Biochemist: The site on this Campylobacter RNA-binding protein mixes greasy isoleucines, positively charged lysines and the polar backbone of a strand. How does a nanobody accommodate all three?

The target is: MIKEFLKQYAMLIAEYPEKVTIEEIQHEDNFVEIIITADKSDTGKLIGRDGRIINAIKTVISAYKSKNKTSYKVNIKALEE

The starting nanobody, numbered sequentially rather than by an antibody scheme, is: QVQLQESGGGLVQAGGSLRLSCAASGSIDSIYLAGWYRQAPGKEREFVAGITRSGETGYADSVKGRFTISRDNAKNTVYLQMNSLKPEDTAVYYCAVSDIEVEVEGYNPFDFLDYWGQGTQVTVSS

A model of the two together, with the target as the first chain:
Amino acid sequence: MIKEFLKQYAMLIAEYPEKVTIEEIQHEDNFVEIIITADKSDTGKLIGRDGRIINAIKTVISAYKSKNKTSYKVNIKALEE
Amino acid sequence: QVQLQESGGGLVQAGGSLRLSCAASGSIDSIYLAGWYRQAPGKEREFVAGITRSGETGYADSVKGRFTISRDNAKNTVYLQMNSLKPEDTAVYYCAVSDIEVEVEGYNPFDFLDYWGQGTQVTVSS
């Protein structure tokens, strides 16, 4: 569920929404890495002015973290071509 | 609400050592990303040291070899051991932490810290 929400949110922000992908990786010690891949021109948009967008993403993750006692890392990468 | 309690600052002679501590409490269960910043009078705040969830560390060039960042996860506490202090290390030192680690390609991960302390003064006399 968090993966689908974040994908939809990132697609609304991105200039190239069709290039947005989300990967969720379960690590040891109840730790989840969320990898958001987007066009190179869109990675800065996912931070937003004054961090507004990345802070919104963190707020969503905090709700999941609270609920399930899982640790999260967010990794935003440019699509390699 | 998250509270950061900084301690360990003070006045020290050049060549001396100080150990700063930063304990997190409140609505934060774990520190996953942490750093120390400093601001000298008339200058912008600058990165000093950072430590990730996995224990990877980063340092400003001006402090490499002299400062060591570490953490005690059981106490939700981050430390900065400062050795061989110089007058140019004089500044207010700020602890900053986050319970969500963020990494963005091309950006310093320590630019995304959420919770900041009020700062502790370090003064190094010659």

Structural biologist: Its CDR3 loop pairs with that strand, offering acidic side chains to the lysines and hydrophobic ones to the isoleucines. All structures and outcomes here are computed predictions, plausible but unverified by measurement.

Biochemist: Taking that nanobody as the baseline, what does glutamate 103 to aspartate do?

Structural biologist: Glu103 touches target Lys73 and Asn75, forms a salt bridge with the lysine, and makes backbone hydrogen bonds to Val74 and Ile76. Predicted binding is about unchanged. The shorter aspartate keeps only the backbone bonds, suggesting that the side-chain contacts add little. Glutamate stays.

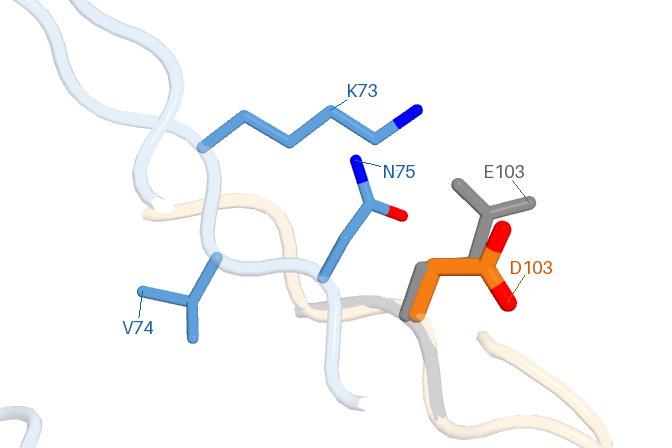
Glutamate 103 to aspartate, with the old side chain gray, the new one orange, and target Lys73, Val74 and Asn75 blue. Each close-up shows one of several predicted models, with close polar atoms joined by dashes; the text follows the consensus of the predictions, so the two can differ.

Biochemist: What about valine 104 to isoleucine with tyrosine 107 to proline?

Structural biologist: Both original residues rest on target Ile47, and Val104 also meets Ile76. The mutant is predicted to bind much more weakly. It has no reliable placement, so I can only guess that extra bulk or proline's rigidity disturbs the loop.

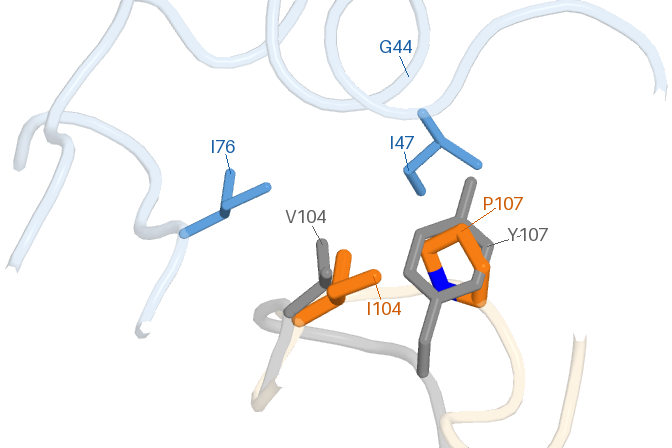
Valine 104 to isoleucine and tyrosine 107 to proline, near target Gly44, Ile47 and Ile76.

Biochemist: And tyrosine 32 to arginine, glutamate 101 to histidine, glutamate 103 to proline and tyrosine 107 to arginine?

Structural biologist: Tyr32 touches target Ser71, Tyr107 touches Ile47, and both glutamates pair with the strand and its Lys73. Together the changes are predicted to impair binding severely. The complex is uncertain, but proline lacks the amide hydrogen used in strand pairing, and added positive charge may repel the lysines.

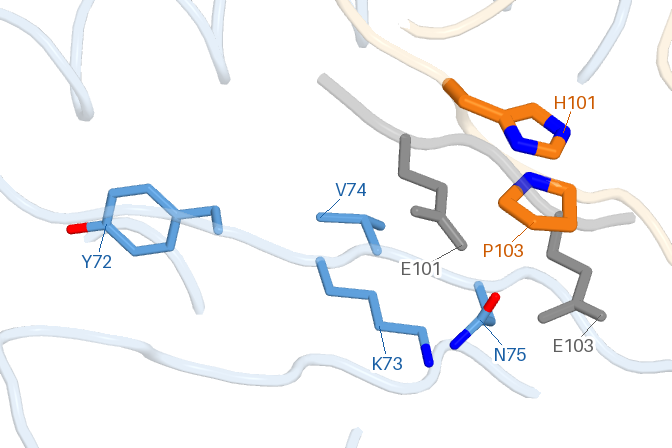
Glutamate 103 to proline and glutamate 101 to histidine, along target Tyr72 through Asn75.

Biochemist: How does tyrosine 32 to alanine fare?

Structural biologist: This CDR1 tyrosine lies against target Ser71 and hydrogen bonds to it. The mutant is predicted to bind more tightly and becomes the baseline. Ala32 has no lasting contact, and binder Asp114 stops packing against target Lys58, so the contacts don't explain the gain.

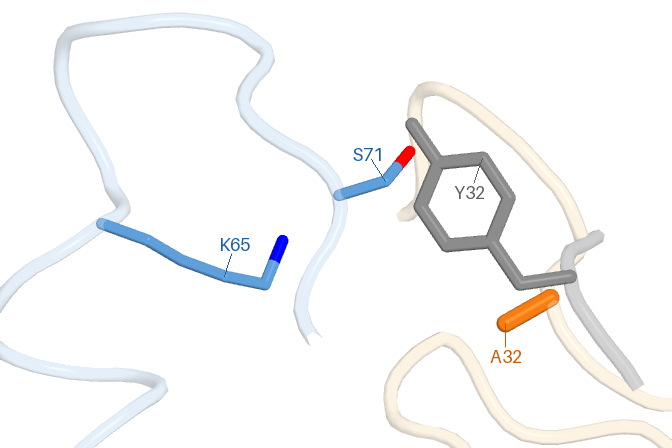
Tyrosine 32 to alanine, near target Lys65 and Ser71.

Biochemist: With Ala32 in place, what about serine 98 to aspartate?

Structural biologist: Ser98 only grazes target Lys58. The change is predicted to impair binding. Asp98 forms a salt bridge with that lysine, but binder Asp114 loses its own, and binder Ile100 loses contact with it. Despite gains elsewhere, the new acid may displace a better arrangement.

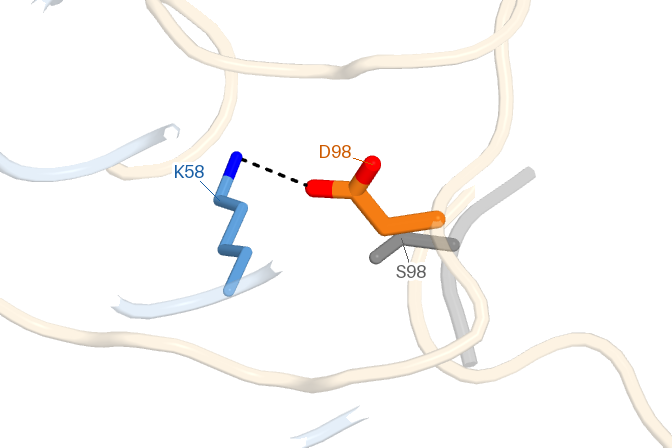
Serine 98 to aspartate, beside target Lys58.

Biochemist: Suppose the binder takes aspartate 29 to glutamate and glutamate 103 to valine?

Structural biologist: Its Asp29 brushes target Lys69, while Glu103 meets Lys73 and Asn75. Predicted binding holds level, so neither change is kept. Glu29 gains a salt bridge to Lys69, and Val103 retains only the backbone bonds.

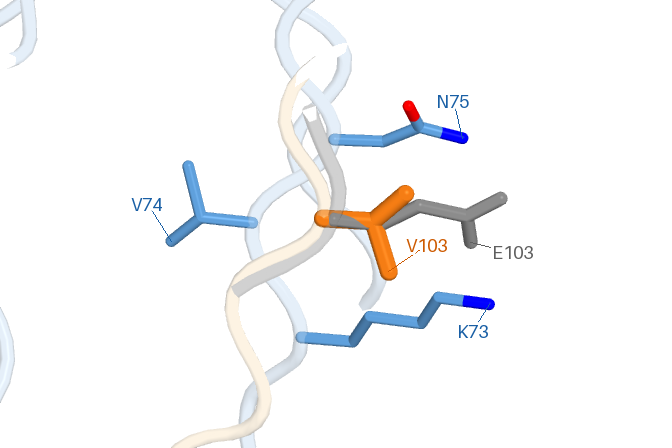
Glutamate 103 to valine, opposite target Lys73, Val74 and Asn75.

Biochemist: And glutamate 103 to valine alone?

Structural biologist: This removes the same partner of target Lys73 and Asn75, again with no appreciable predicted effect. The backbone bonds survive with glutamate, aspartate or valine, so they are probably what matters. By inference, the Glu29 salt bridge adds little too.

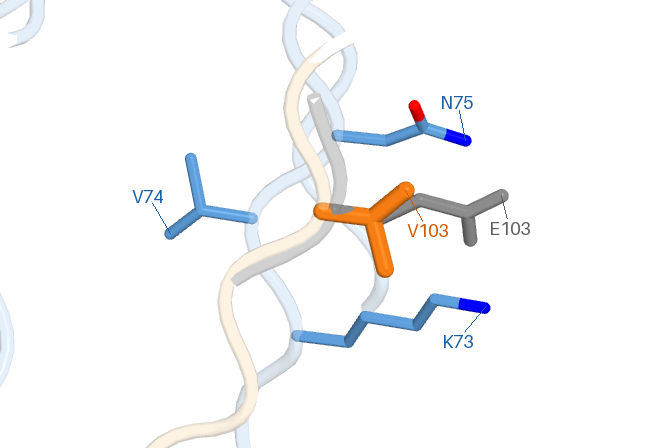
Glutamate 103 to valine, with target Lys73, Val74 and Asn75.

Biochemist: What happens with serine 98 to tyrosine?

Structural biologist: The small serine is just within reach of target Lys58. With tyrosine, the nanobody is predicted to bind far more weakly. No trustworthy complex emerges; perhaps the ring, like aspartate, upsets the arrangement around that lysine.

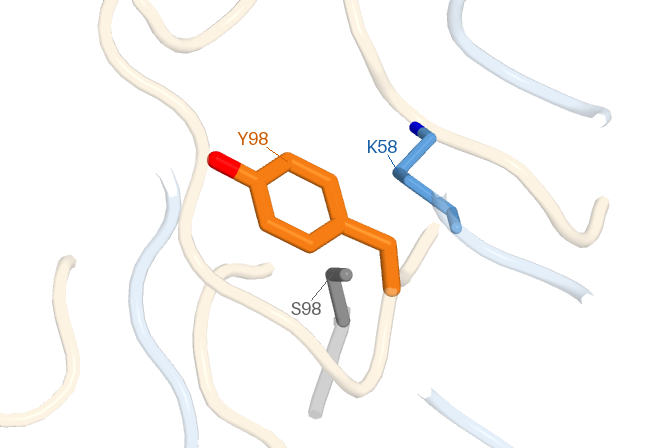
Serine 98 to tyrosine, beside target Lys58.

Biochemist: And tyrosine 107 to glycine?

Structural biologist: The ring leans on target Ile47. Removing it is predicted to impair binding. Glycine makes no persistent contact, so lost hydrophobic packing is a plausible cost in this version of the loop.

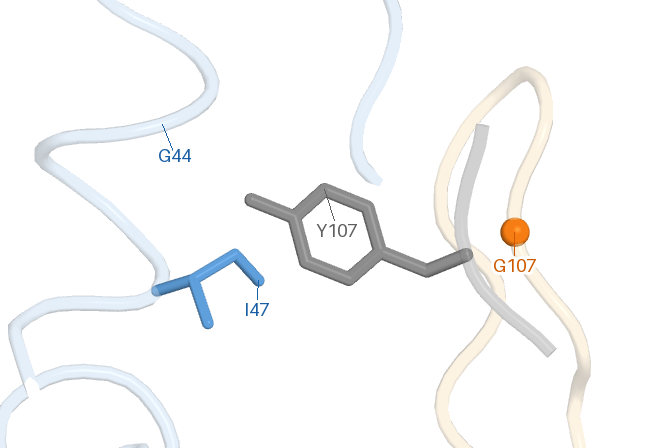
Tyrosine 107 to glycine, near target Gly44 and Ile47.

Biochemist: In CDR1, what does serine 30 to asparagine do?

Structural biologist: Ser30 skims target Ser71. The mutant is predicted to bind about as tightly as the baseline, which stands. Asparagine reaches target Lys69 and Ser71, apparently too lightly to matter.

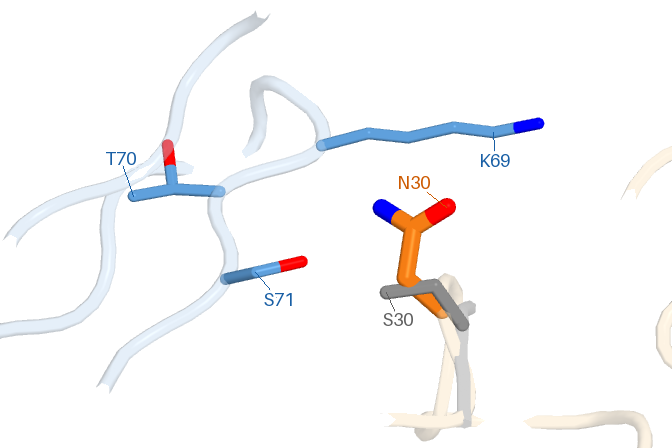
Serine 30 to asparagine, near target Lys69, Thr70 and Ser71.

Biochemist: How about glutamate 101 to tyrosine with valine 102 to isoleucine?

Structural biologist: Glu101 has a salt bridge to target Lys73 and backbone bonds to Tyr72 and Val74; Val102 sits against Ile54 and Lys58. This pair is predicted to bind more weakly. Ile102 adds contact with target Val74, but Tyr101 loses the salt bridge and the Tyr72 bond, and binder Asp99 loses its bridge to target Lys65. The polar losses may outweigh the packing, though neither change is isolated.

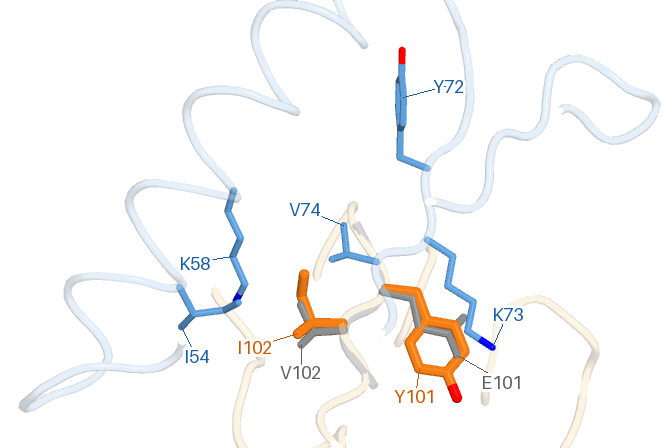
Glutamate 101 to tyrosine and valine 102 to isoleucine, with target Ile54, Lys58 and Tyr72 through Val74.

Biochemist: Consider arginine 53 to glutamine, isoleucine 100 to lysine, tyrosine 107 to asparagine and phenylalanine 112 to leucine.

Structural biologist: Arg53 contacts target Phe31 and Ser71. The others cover the target's helical surface: Ile100 on Lys58, Ile61 and Lys65, Tyr107 on Ile47, and Phe112 on Ile47 and Ile54. The combination is predicted to impair binding greatly. Its geometry is unresolved, but losing aromatic surface and placing a lysine among lysines could both hurt.

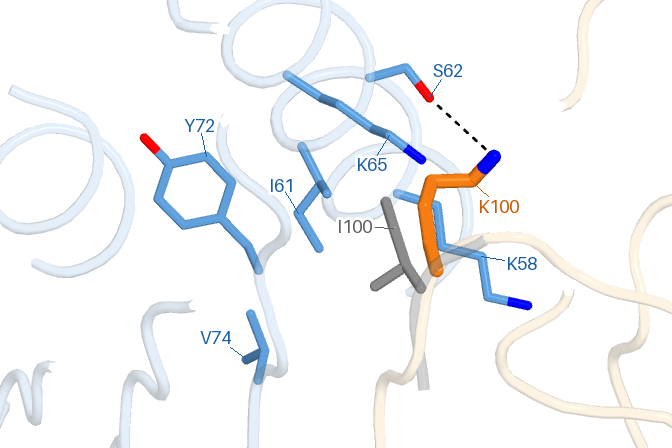
Isoleucine 100 to lysine, among target residues including Lys58, Ile61 and Lys65.

Biochemist: What of serine 30 to lysine with aspartate 99 to glutamate?

Structural biologist: Ser30 hardly meets target Ser71, while Asp99 packs against Lys65 in a salt bridge. Predicted binding is essentially the same, and the baseline stays. Lys30 remains peripheral and Glu99 preserves the bridge, so either acid seems to serve.

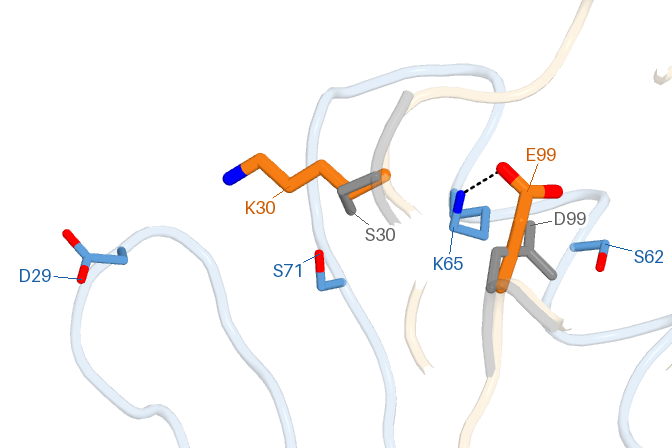
Aspartate 99 to glutamate and serine 30 to lysine, near target Asp29, Ser62, Lys65 and Ser71.

Biochemist: And valine 104 to threonine?

Structural biologist: Val104 nestles against target Ile47 and Ile76. Threonine is predicted to impair binding. It keeps both contacts and even adds a hydrogen bond to the Ile76 backbone. Since the shapes are similar, stripping water from its hydroxyl probably costs more than that bond repays.

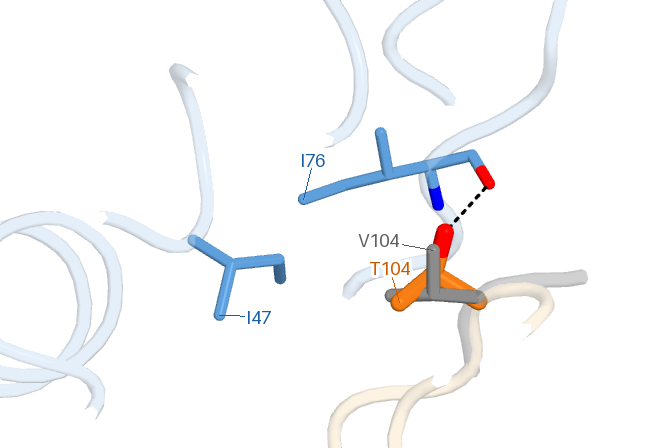
Valine 104 to threonine, against target Ile47 and Ile76.

Biochemist: What follows from arginine 53 to lysine, aspartate 99 to serine, glutamate 101 to arginine and phenylalanine 112 to leucine?

Structural biologist: Arg53 meets target Phe31 and Ser71, the acids pair with Lys65 and Lys73, and Phe112 covers Ile47 and Ile54. This mutant is predicted to bind much more weakly. It cannot be positioned with confidence, though removing two acids and adding an arginine plausibly clashes with a lysine-rich surface.

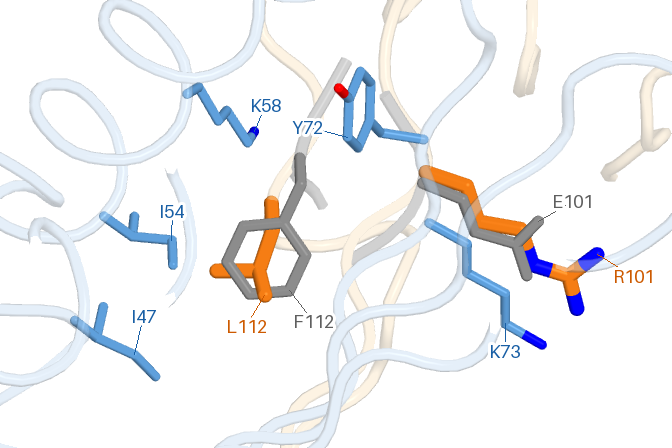
Glutamate 101 to arginine and phenylalanine 112 to leucine, with target Ile47, Ile54, Lys58, Tyr72 and Lys73.

Biochemist: And serine 30 to asparagine with arginine 53 to lysine?

Structural biologist: Ser30 lies at the fringe of target Ser71, while Arg53 hydrogen bonds to that serine and touches Phe31. The pair is predicted to improve binding, and both join the baseline. Binder Asn30 now packs against target Lys69 and Ser71 and hydrogen bonds to the backbones of target Asp29, Asn30 and Lys69. Lys53 keeps only Phe31. Binder Asp99 gains a backbone bond to target Tyr72, although Glu101 loses its salt bridge. Asparagine alone is neutral, so lysine may give it room by releasing Ser71.

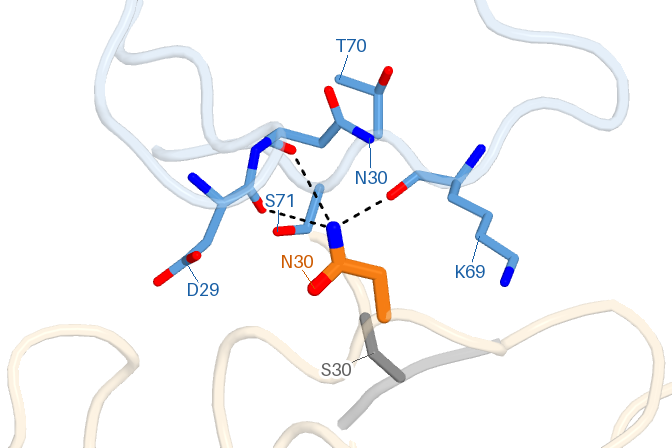
Serine 30 to asparagine, with target Asp29, Asn30 and Lys69 through Ser71.

Biochemist: From there, what about valine 102 to isoleucine, glutamate 105 to aspartate, tyrosine 107 to glycine and proline 109 to valine?

Structural biologist: Val102 touches target Ile54, Glu105 grazes Ile76, Tyr107 rests on Ile47, and Pro109 has no regular partner. The mutant is predicted to bind far more tightly, and all four changes are kept. Ile102 stays on Ile54, while Asp105 hydrogen bonds to target Thr43 and pairs with the Ile76 backbone. Gly107 and Val109 make no stable contact. Glycine alone is predicted to impair binding in an earlier baseline, so context evidently matters. A reshaped loop may pair better with the strand, but no single change can take the credit.

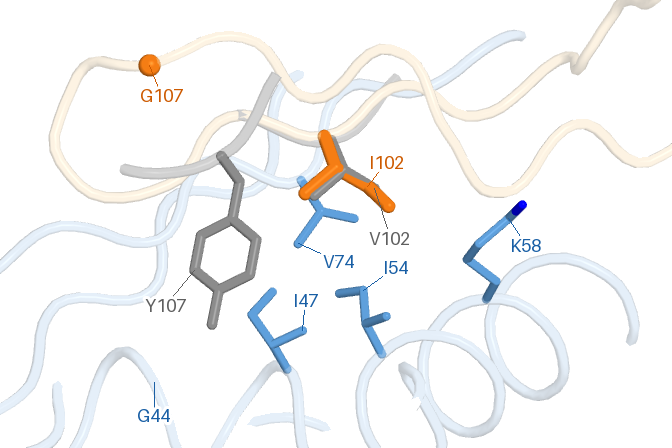
Valine 102 to isoleucine and tyrosine 107 to glycine, with target Gly44, Ile47, Ile54, Lys58 and Val74.

Biochemist: Which design comes out best overall?

Structural biologist: That one, carrying Asn30, Ala32, Lys53, Ile102, Asp105, Gly107 and Val109. Its interface is confidently modelled, and it is predicted to bind far more tightly than the starting nanobody.

Its sequence is: QVQLQESGGGLVQAGGSLRLSCAASGSIDNIALAGWYRQAPGKEREFVAGITKSGETGYADSVKGRFTISRDNAKNTVYLQMNSLKPEDTAVYYCAVSDIEIEVDGGNVFDFLDYWGQGTQVTVSS

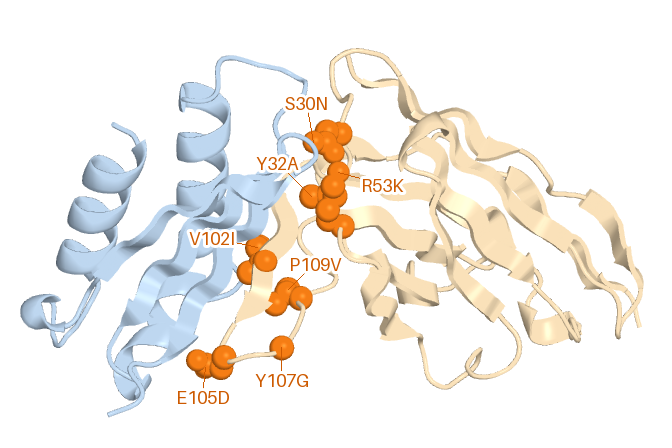
The final complex, with the target pale blue, the binder pale orange and side chains that differ from the start as orange spheres.

Biochemist: So what does this target want from a binder?

Structural biologist: The predictions favor a CDR3 whose backbone at 99, 101, 103 and 105 pairs with target Tyr72, Val74 and Ile76. Between those positions, they favor hydrophobic side chains: binder Ile100 on target Ile61, Ile102 on Ile54, and Val104 on Ile47 and Ile76, with binder Phe112 also covering Ile54. Acids at binder 99 and 114 suit target Lys65 and Lys58, and glutamate remains the choice at 101, whereas 103 tolerates aspartate or valine.

They also favor a small residue at binder 32, Asn30 together with Lys53, and the four CDR3 changes as a set. They disfavor a polar side chain at 104, aspartate or tyrosine at 98, and removing the ring at 107 on its own. Less certainly, because those changes come in groups, they argue against new prolines or positive charges in CDR3. An extra salt bridge or hydrogen bond does not by itself ensure tighter predicted binding.